# Fitting a nanobody to a charged surface on a DUF4332 domain

This site on a bacterial DUF4332 domain-containing protein poses a problem of mixed chemistry. Acidic and basic side chains lie close together, among exposed backbone and patches of nonpolar surface. A binder has to cover the nonpolar parts without burying an unpaired charge or pressing like charges together.

Target sequence: MEQVEGIGPSYGEKLRAAEVTDTDTLLEIGCTQGGRQGLAQKTGIGESQILKWVTVVDLCRIKGVGEEYSELLECAGVDTVKELRNRNAENLTTKMAEVNEQKKLTRRTPSQKEVEDWVAQAKTLPPKVEY

Starting nanobody (VHH): QVQLVESGGGSVQAGGSLRLSCAASGSTSSINLIGWFRQAPGKEREGVAALKWDYGDTYYANSVKGRFTVSLDNAKNTVYLQMNSLKPEDTALYYCAANVRGHYAGFFSTGYNYWGQGTQVTVSA

This is the structural model for those sequences.
């Protein structure tokens, strides 16, 4: 669990005590509002924090998207694989570059070719997250 | 800070239509999600529809799919909820809510950052 940014030892312990021991399980339980509410009740972790981690794990299903790029995508208006699959890659690439110029979230911004690949991958992955 | 003002509520007979407006002001560039919620007397507030601000993606609760449509007029910073084929069960106080970037709210959860005062919709049989 601690491989996810923002999940430290304390949060990791609470998640393990609720039988959430890996990112696949976090995504499966946390992909629905009811699942997030139940996990929040069991762990005392806020639903907003759980949803943040779930969206990061969801986006990281895309090869080439790690936690830094998932944060950049969020700031560019894309939180999930379901959203990513519907974006125009050229427009998204431009938006990510603009956001990163302002916020410096990543050392380099992704190329349009990389974003095109991400969109293509997103179209083949099952959508999972229901807000 | 974001301020939200709803309008357009009223009384209508079952089968009728109403259009609600939610005018946003203040730091509107920070908004990433607008939600419509409703609360009937004696019930908990429930999410009805949501719109992602940046690309206009829309989402609906099952109880209103096919009947309600949410839209955004960017020039006016105003979100609309078009409500068609209204039923007595749709009677409620309707709120718009805004979520801002960096915060994570489920589309139909009440965890949004800013809330309007509400506008009453009454649907008679």
């Amino acid at each position: 669990m601690e491989q996810v940014e923002g999940i430290g030892p304390s949060y990791g312990e609470k998640l393990r005590a609720a039988e959430v021991t890996d990112t696949d399980t976090l995504l499966e339980i946390g992909c629905t509002q009811g699942g997030r509410q139940g996990l929040a009740q069991k762990t005392g972790i806020g639903e907003s924090q759980i949803l943040k981690w779930v969206t990061v794990v969801d986006l990281c299903r895309i090869k080439g998207v790690g936690e830094e790029y998932s944060e950049l995508l969020e700031c560019a208006g894309v939180d999930t694989v379901k959203e990513l699959r519907n974006r125009n890659a050229e427009n998204l690439t431009t938006k990510m570059a603009e956001v990163n110029e302002q916020k410096k979230l990543t050392r380099r911004t992704p190329s349009q070719k990389e974003v095109e690949d991400w969109v293509a991958q997103a179209k083949t992955l099952p959508p999972k997250v229901e807000y | 800070q974001v301020q939200l003002v709803e309008s357009g509520g009223g009384s209508v007979q079952a089968g009728g239509s109403l259009r609600l407006s939610c005018a946003a002001s203040g730091s509107t560039s920070s908004i990433n999600l607008i939600g419509w919620f409703r609360q009937a007397p004696g019930k908990e507030r429930e999410g009805v529809a949501a719109l992602k601000w940046d690309y206009g993606d829309t989402y609906y609760a099952n109880s209103v799919k096919g009947r309600f449509t949410v839209s955004l007029d960017n020039a006016k910073n105003t979100v609309y909820l078009q409500m068609n084929s209204l039923k007595p069960e749709d009677t409620a106080l309707y709120y718009c809510a805004a979520n801002v970037r960096g915060h994570y709210a489920g589309f139909f959860s009440t965890g949004y950052n800013y809330w309007g005062q509400g506008t009453q919709v009454t649907v008679s049989a």

All structures and outcomes here are computed, with each mutation judged by how a model rates the predicted interface, and nothing is measured. Numbering runs sequentially along each chain and follows no antibody scheme.

The starting nanobody, which is the first lead, engages through CDR2 and CDR3. In CDR2, Lys52 forms salt bridges with target Asp79 and Glu83, Asp57 pairs with target Arg87, and Asp54 and Tyr55 sit against target Gly77. In CDR3, Tyr104 lies against target Ser48, Leu51, Lys52 and Glu74, while Phe107 meets target Tyr131. Both chains have a Lys52. Mutations are always in the binder, and each mutant is built on the current lead and compared with it.

## Phe108→Arg

The predicted effect is strongly negative. Phe108 in CDR3 only grazes target Gln33, yet with arginine there the model cannot place the nanobody reliably. So little contact is lost that the new side chain is the likelier cause: a positive charge may be unwelcome near target Leu51 and Arg36. Phe108 stays.

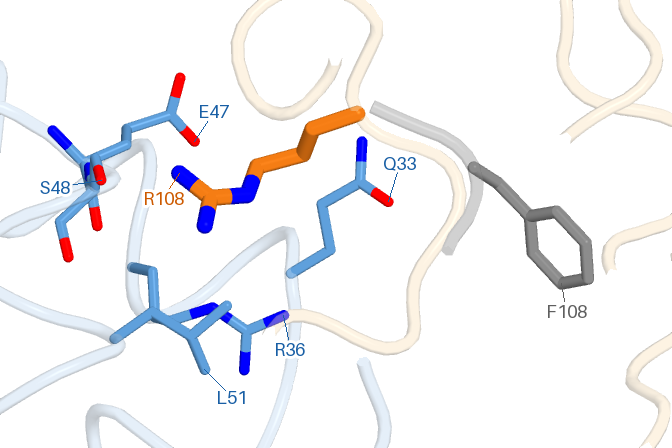
Phe108→Arg overlaid on the earlier pose near target Gln33, Arg36, Glu47 and Leu51, with the old side chain gray, the new one orange and target residues blue. Only one of the repeated predictions is pictured each time, with dashes for its possible hydrogen bonds; the discussion ignores those that don't recur across predictions.

## Tyr55→Trp

The modelled interface improves greatly. Tyr55 in CDR2 hydrogen-bonds to the backbone of target Ala76 and rests against Gly77 and Arg87. Tryptophan keeps all of this and also reaches target Asn91, Leu92 and Lys95. The larger indole still offers a hydrogen-bond donor, and it probably helps by covering the leucine and the aliphatic stem of the lysine. This mutant becomes the current lead.

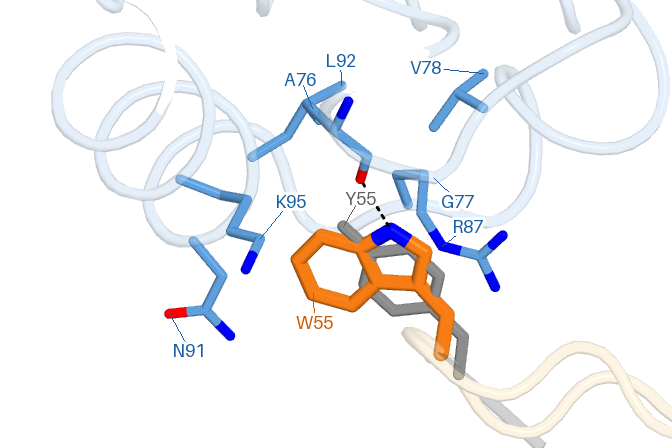
Tyr55→Trp with target Ala76, Gly77, Arg87, Asn91, Leu92 and Lys95.

## Phe108→Ile

Predicted binding is essentially unchanged. In the current lead Phe108 has no consistent partner, whereas isoleucine settles against target Glu47 and Leu51. Smaller adjustments elsewhere go both ways: binder Lys52 gains a hydrogen bond to the target Gly77 backbone, while Asp54 leaves that glycine and Tyr104 loses packing on target Ser48. A branched hydrocarbon is tolerated where arginine is not, but the mutation is not kept here.

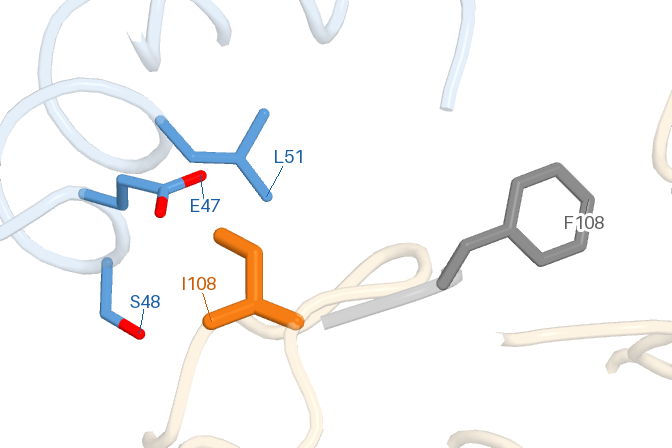
Phe108→Ile beside target Glu47, Ser48 and Leu51, with the old binder overlaid on the new pose.

## Lys52→Thr/Tyr104→Glu/Ser109→Leu

The modelled interface deteriorates sharply, and no dependable pose remains. Threonine cannot replace the salt bridges from binder Lys52 to target Asp79 and Glu83. Glutamate at 104 removes a well-packed ring and brings acid toward an already acidic patch, while Ser109 has only a glancing contact with target Gln33 to lose. The first two changes are plausible causes, but cannot be separated here. The current lead stands.

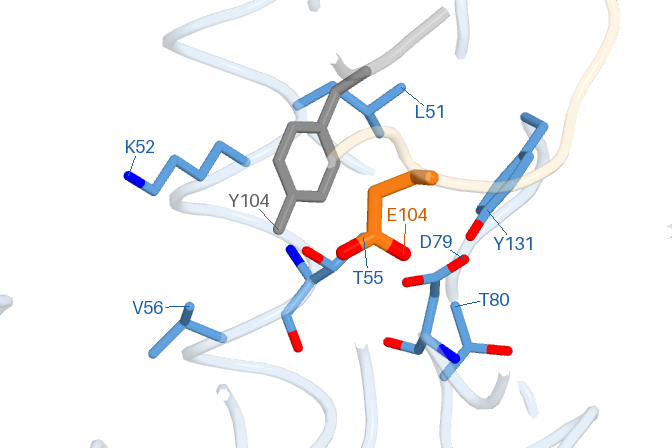
Tyr104→Glu overlaid on the earlier pose, near target Leu51, Lys52, Thr55 and Asp79.

## Asp54→Glu

The predicted effect is neutral. Asp54 in CDR2 lies against target Gly77, and the longer glutamate keeps that contact while reaching target Lys95 to form a salt bridge. An exposed ion pair may gain little over leaving both charges in water. Asp54 is retained.

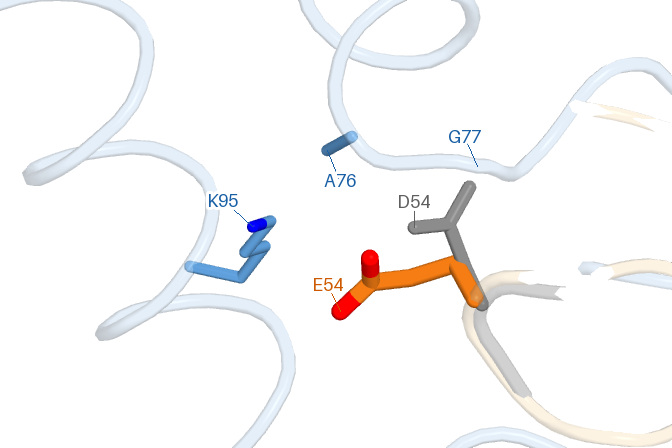
Asp54→Glu with target Ala76, Gly77 and Lys95.

## His103→Tyr

Predicted binding is reduced. Histidine and tyrosine alike only brush target Ser48 from this CDR3 position. Elsewhere, binder Asn32 gains a hydrogen bond to target Asp79, and binder Lys52 adds contacts with target Gly77 and Glu83. These changes do not explain the decline, and the mutant is set aside.

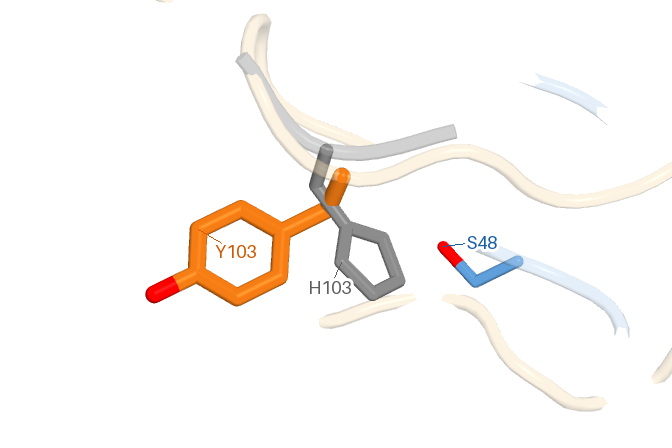
His103→Tyr beside target Ser48.

## Asp54→Lys/Arg101→Gly/Ala105→Gly

The predicted effect is negative. Lysine at 54 gives up the packing on target Gly77 and sits at the fringe of the like-charged Lys95. Arg101, loosely near target Glu74 and Cys75, gives way to a glycine whose backbone hydrogen-bonds to target Lys103, while position 105 stays peripheral. The nanobody shifts: Tyr104 loses its hold on target Ser48 and Leu51, and Asp57 approaches target Glu83. The charge reversal and a more flexible CDR3 could both contribute. None of these mutations is kept.

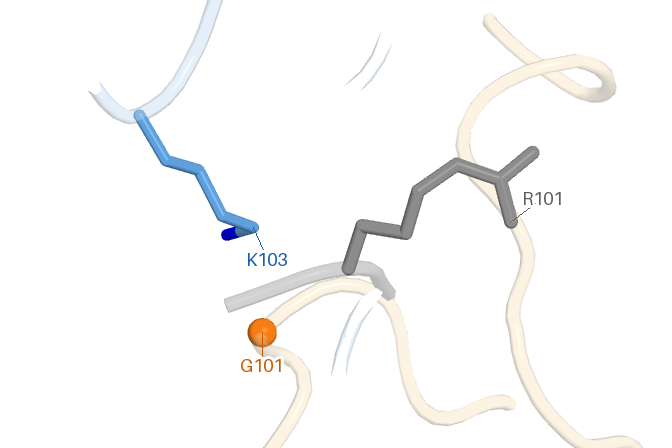
Arg101→Gly with target Lys103, the old binder overlaid on the new pose.

## Asn32→Asp

The modelled interface deteriorates. Asn32 in CDR1 makes only marginal contact with target Glu74, and aspartate puts a negative charge close to target Asp79. Since the two side chains are nearly the same shape, repulsion is the natural inference. Asn32 stays.

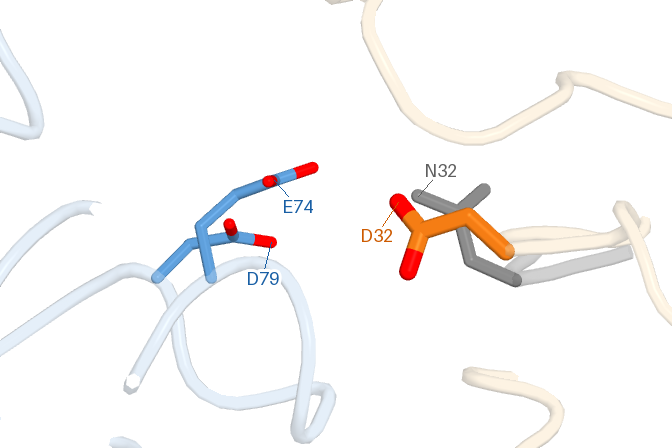
Asn32→Asp near target Glu74 and Asp79.

## Asp54→Lys/Asp57→Glu/Tyr59→Lys

Predicted binding is greatly reduced, and the model finds no convincing placement. All three mutations fall in CDR2. Lysine at 54 again brings positive charge toward target Lys95, glutamate lengthens the side chain that pairs with target Arg87, and lysine replaces a ring at the edge of target Lys82 and Glu83. Together they may upset the loop's charge pattern, though no single culprit can be identified. The current lead is unchanged.

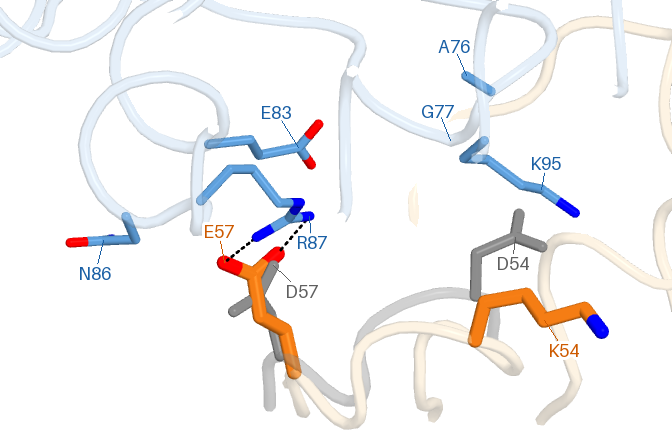
Asp57→Glu and Asp54→Lys with target Gly77, Glu83, Arg87 and Lys95.

## Lys52→Asn

The predicted effect is severely negative. Binder Lys52 bridges target Asp79 and Glu83, and with a shorter, neutral asparagine the complex has no reliable pose. This single mutation suggests that the acidic pair needs a positive partner with enough reach. It also shows that losing the lysine could by itself account for the earlier failure involving threonine. Lys52 stays.

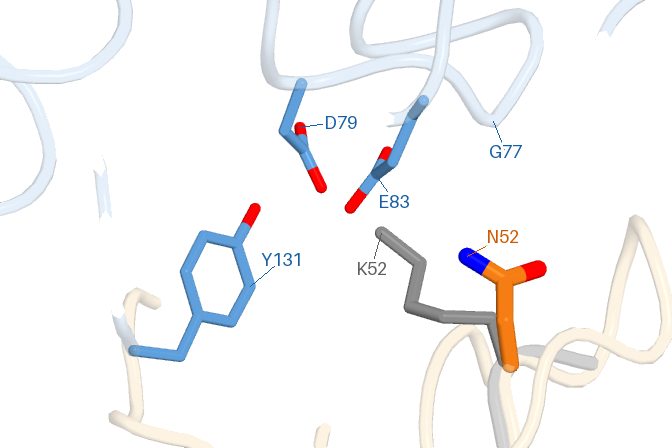
Lys52→Asn overlaid on the earlier pose, with target Gly77, Asp79, Glu83 and Tyr131.

## Gly106→Pro

The modelled interface neither improves nor deteriorates appreciably. Gly106 in CDR3 skims target Leu51 and Tyr131, and proline presses against the tyrosine. The pose moves, letting binder Lys52 engage target Gly77 and Asp54 trade that glycine for a salt bridge with target Lys95, while Tyr104 loses target Ser48. Gains and losses appear to cancel, and proline is not adopted.

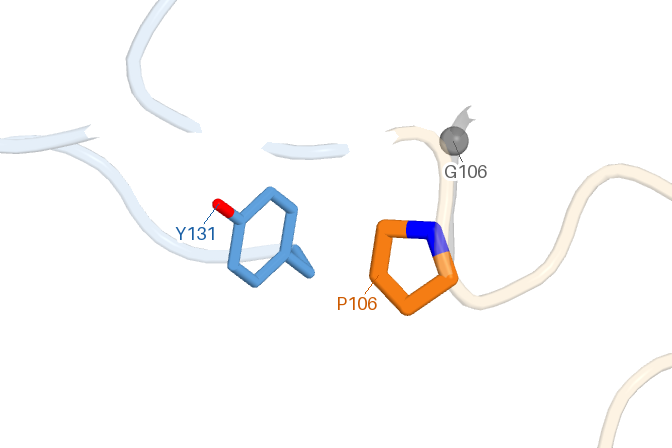
Gly106→Pro against target Tyr131, with the old binder overlaid on the new pose.

## Trp55→Ser/Tyr104→Arg/Gly106→Phe

Predicted binding is heavily reduced, leaving no trustworthy pose. Serine cannot span the surface that Trp55 covers from target Ala76 to Lys95. Arginine at 104 brings a charge toward target Leu51 and Lys52, and phenylalanine may crowd Tyr131. Losing the indole is a likely cause given its earlier benefit, but the CDR3 changes may add to it. The mutant is dropped.

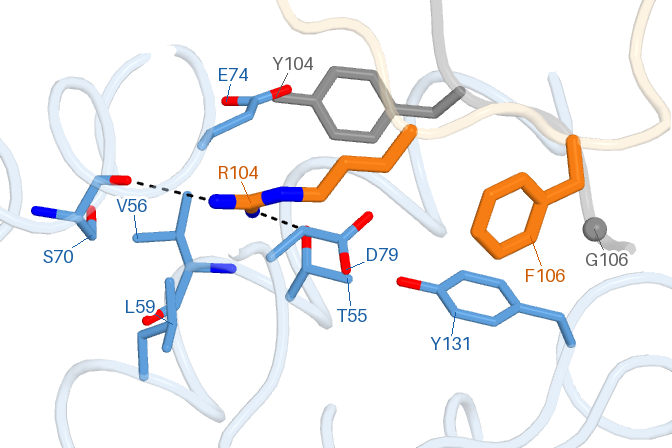
Tyr104→Arg and Gly106→Phe near target Thr55, Glu74, Asp79 and Tyr131.

## Tyr104→Ala/Gly106→Ala/Phe108→Ile

The predicted effect is positive. Alanine at 104 gives up the contacts with target Ser48, Lys52 and Glu74, but keeps Leu51 and gains Thr55. Ala106 now rests on target Tyr131, and Ile108 again meets Glu47 and Leu51. CDR2 adjusts too: Lys52 hydrogen-bonds to the target Gly77 backbone, Asp54 moves from Gly77 to pair with Lys95, and Tyr59 hydrogen-bonds to Glu83.

Compact nonpolar side chains may let CDR3 seat more closely, and the ring at 104 proves dispensable in this setting. Isoleucine alone is neutral, so the gain presumably involves one or both alanines or the combination. This mutant becomes the current lead.

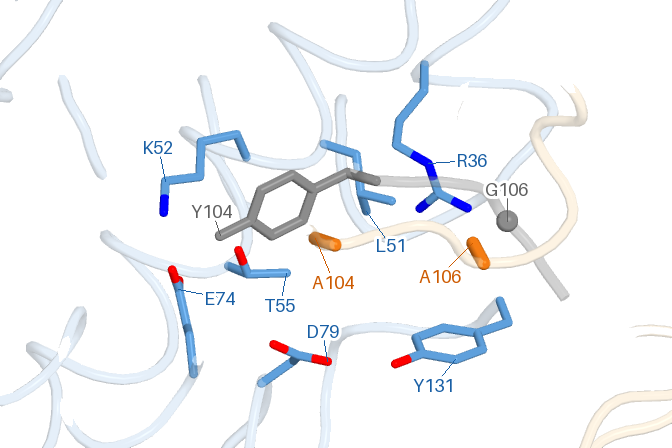
Tyr104→Ala and Gly106→Ala with target Leu51, Lys52, Thr55, Glu74 and Tyr131.

## Leu33→Ala/Asp54→Glu/Gly102→Gln

The modelled interface improves. Alanine at 33 in CDR1 gives up a faint contact with target Tyr131, which binder Ala50 now meets. Glu54 keeps the salt bridge to target Lys95 and also packs against it. Gln102 lies on target Cys75, which glycine only skirts, while binder Arg101 leaves that cysteine and its unfavorable position near Lys95. Asp57 and His103 add packing on target Glu83 and Lys52, respectively.

Closer packing and relief of a charge clash may explain the gain, but no one mutation can be credited, and Glu54 alone is neutral in an earlier background. All three are carried into the current lead.

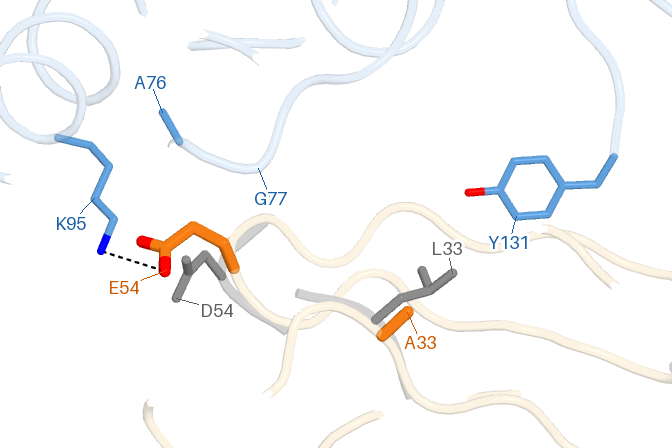
Asp54→Glu and Leu33→Ala with target Ala76, Gly77, Lys95 and Tyr131.

## Tyr59→Phe/Phe107→Thr/Ile108→Phe

The predicted effect is markedly negative. Without its hydroxyl, residue 59 loses the hydrogen bond to target Glu83, along with the packing there, and keeps only Tyr131. Thr107 still touches target Tyr131 and adds Leu51, while Phe108 leaves Glu47 and Leu51 for Tyr131. The pose shifts, making new CDR3 contacts but breaking those of binder Ala50, Asp57 and Gln102. The lost hydrogen bond and the rearrangement around Tyr131 are both possible causes. The current lead holds.

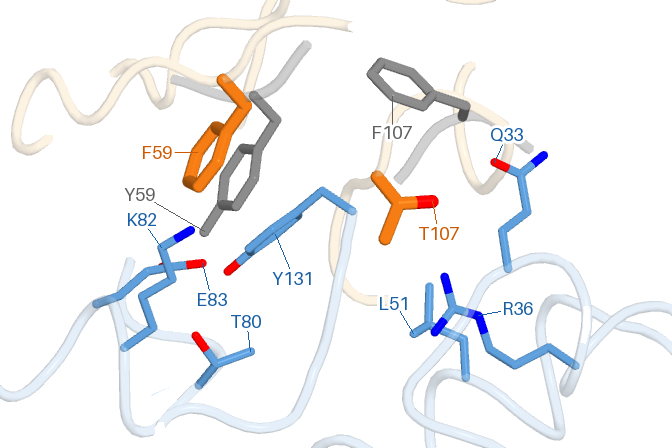
Tyr59→Phe and Phe107→Thr with target Leu51, Lys82, Glu83 and Tyr131.

## Asp57→Arg/His103→Lys/Ala105→Ser

Predicted binding is sharply reduced, and the nanobody's position becomes uncertain. Arginine at 57 might suit nearby target Glu83, but it replaces the salt bridge to Arg87 with a like-charge pairing. Lysine displaces a histidine lying against target Lys52 and Glu74, and serine adds polarity at the edge of Leu51. Repulsion is a reasonable guess, though the mutations are not tested separately. None is kept.

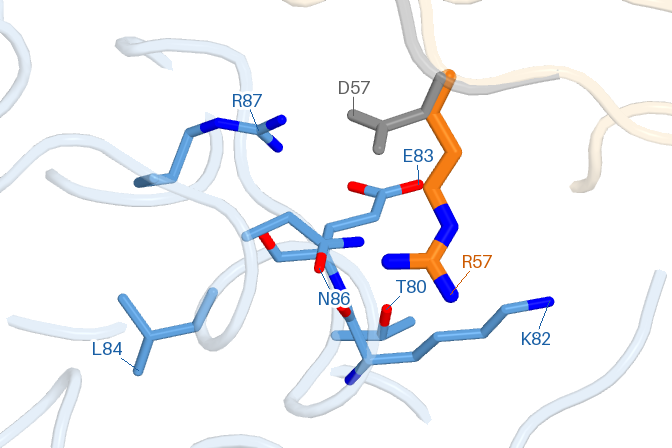
Asp57→Arg overlaid on the earlier pose, near target Lys82, Glu83 and Arg87.

## The resulting design

The best design carries Leu33→Ala/Asp54→Glu/Tyr55→Trp/Gly102→Gln/Tyr104→Ala/Gly106→Ala/Phe108→Ile. Its interface is modelled with confidence, and its predicted binding is greatly improved over the start.

Final sequence: QVQLVESGGGSVQAGGSLRLSCAASGSTSSINAIGWFRQAPGKEREGVAALKWEWGDTYYANSVKGRFTVSLDNAKNTVYLQMNSLKPEDTALYYCAANVRQHAAAFISTGYNYWGQGTQVTVSA

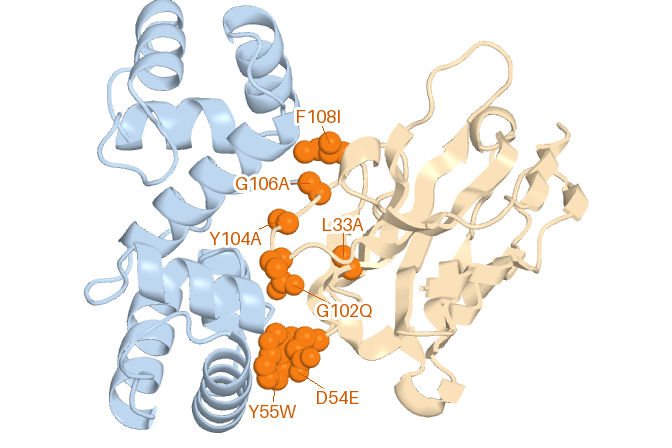
The final complex, with the target pale blue, the binder pale orange and side chains that differ from the start as orange spheres.

## What this target wants

The predictions favor a CDR2 that matches the target's charges. The clearest evidence from single mutations is for lysine at binder position 52, between target Asp79 and Glu83, and tryptophan at 55, covering the surface from Ala76 to Leu92 and Lys95. Support is less direct for an acid at 54 facing target Lys95, aspartate at 57 facing Arg87, and tyrosine at 59 bonding to Glu83.

In CDR3, the predictions favor nonpolar side chains around target Leu51 and Tyr131: alanine at 104 and 106, phenylalanine at 107 and isoleucine at 108. Gln102 and His103 cover target Cys75, Glu74 and Lys52. This evidence comes mostly from combinations, so these residues are best treated as a set.

The changes to avoid are a short neutral residue at 52, an acid at 32, arginine at 108 and tyrosine at 103. Positive charge at 54 or 57 and either charge at 104 are also suspect, though they appear only alongside other mutations. An added contact or salt bridge does not by itself ensure better predicted binding on this surface.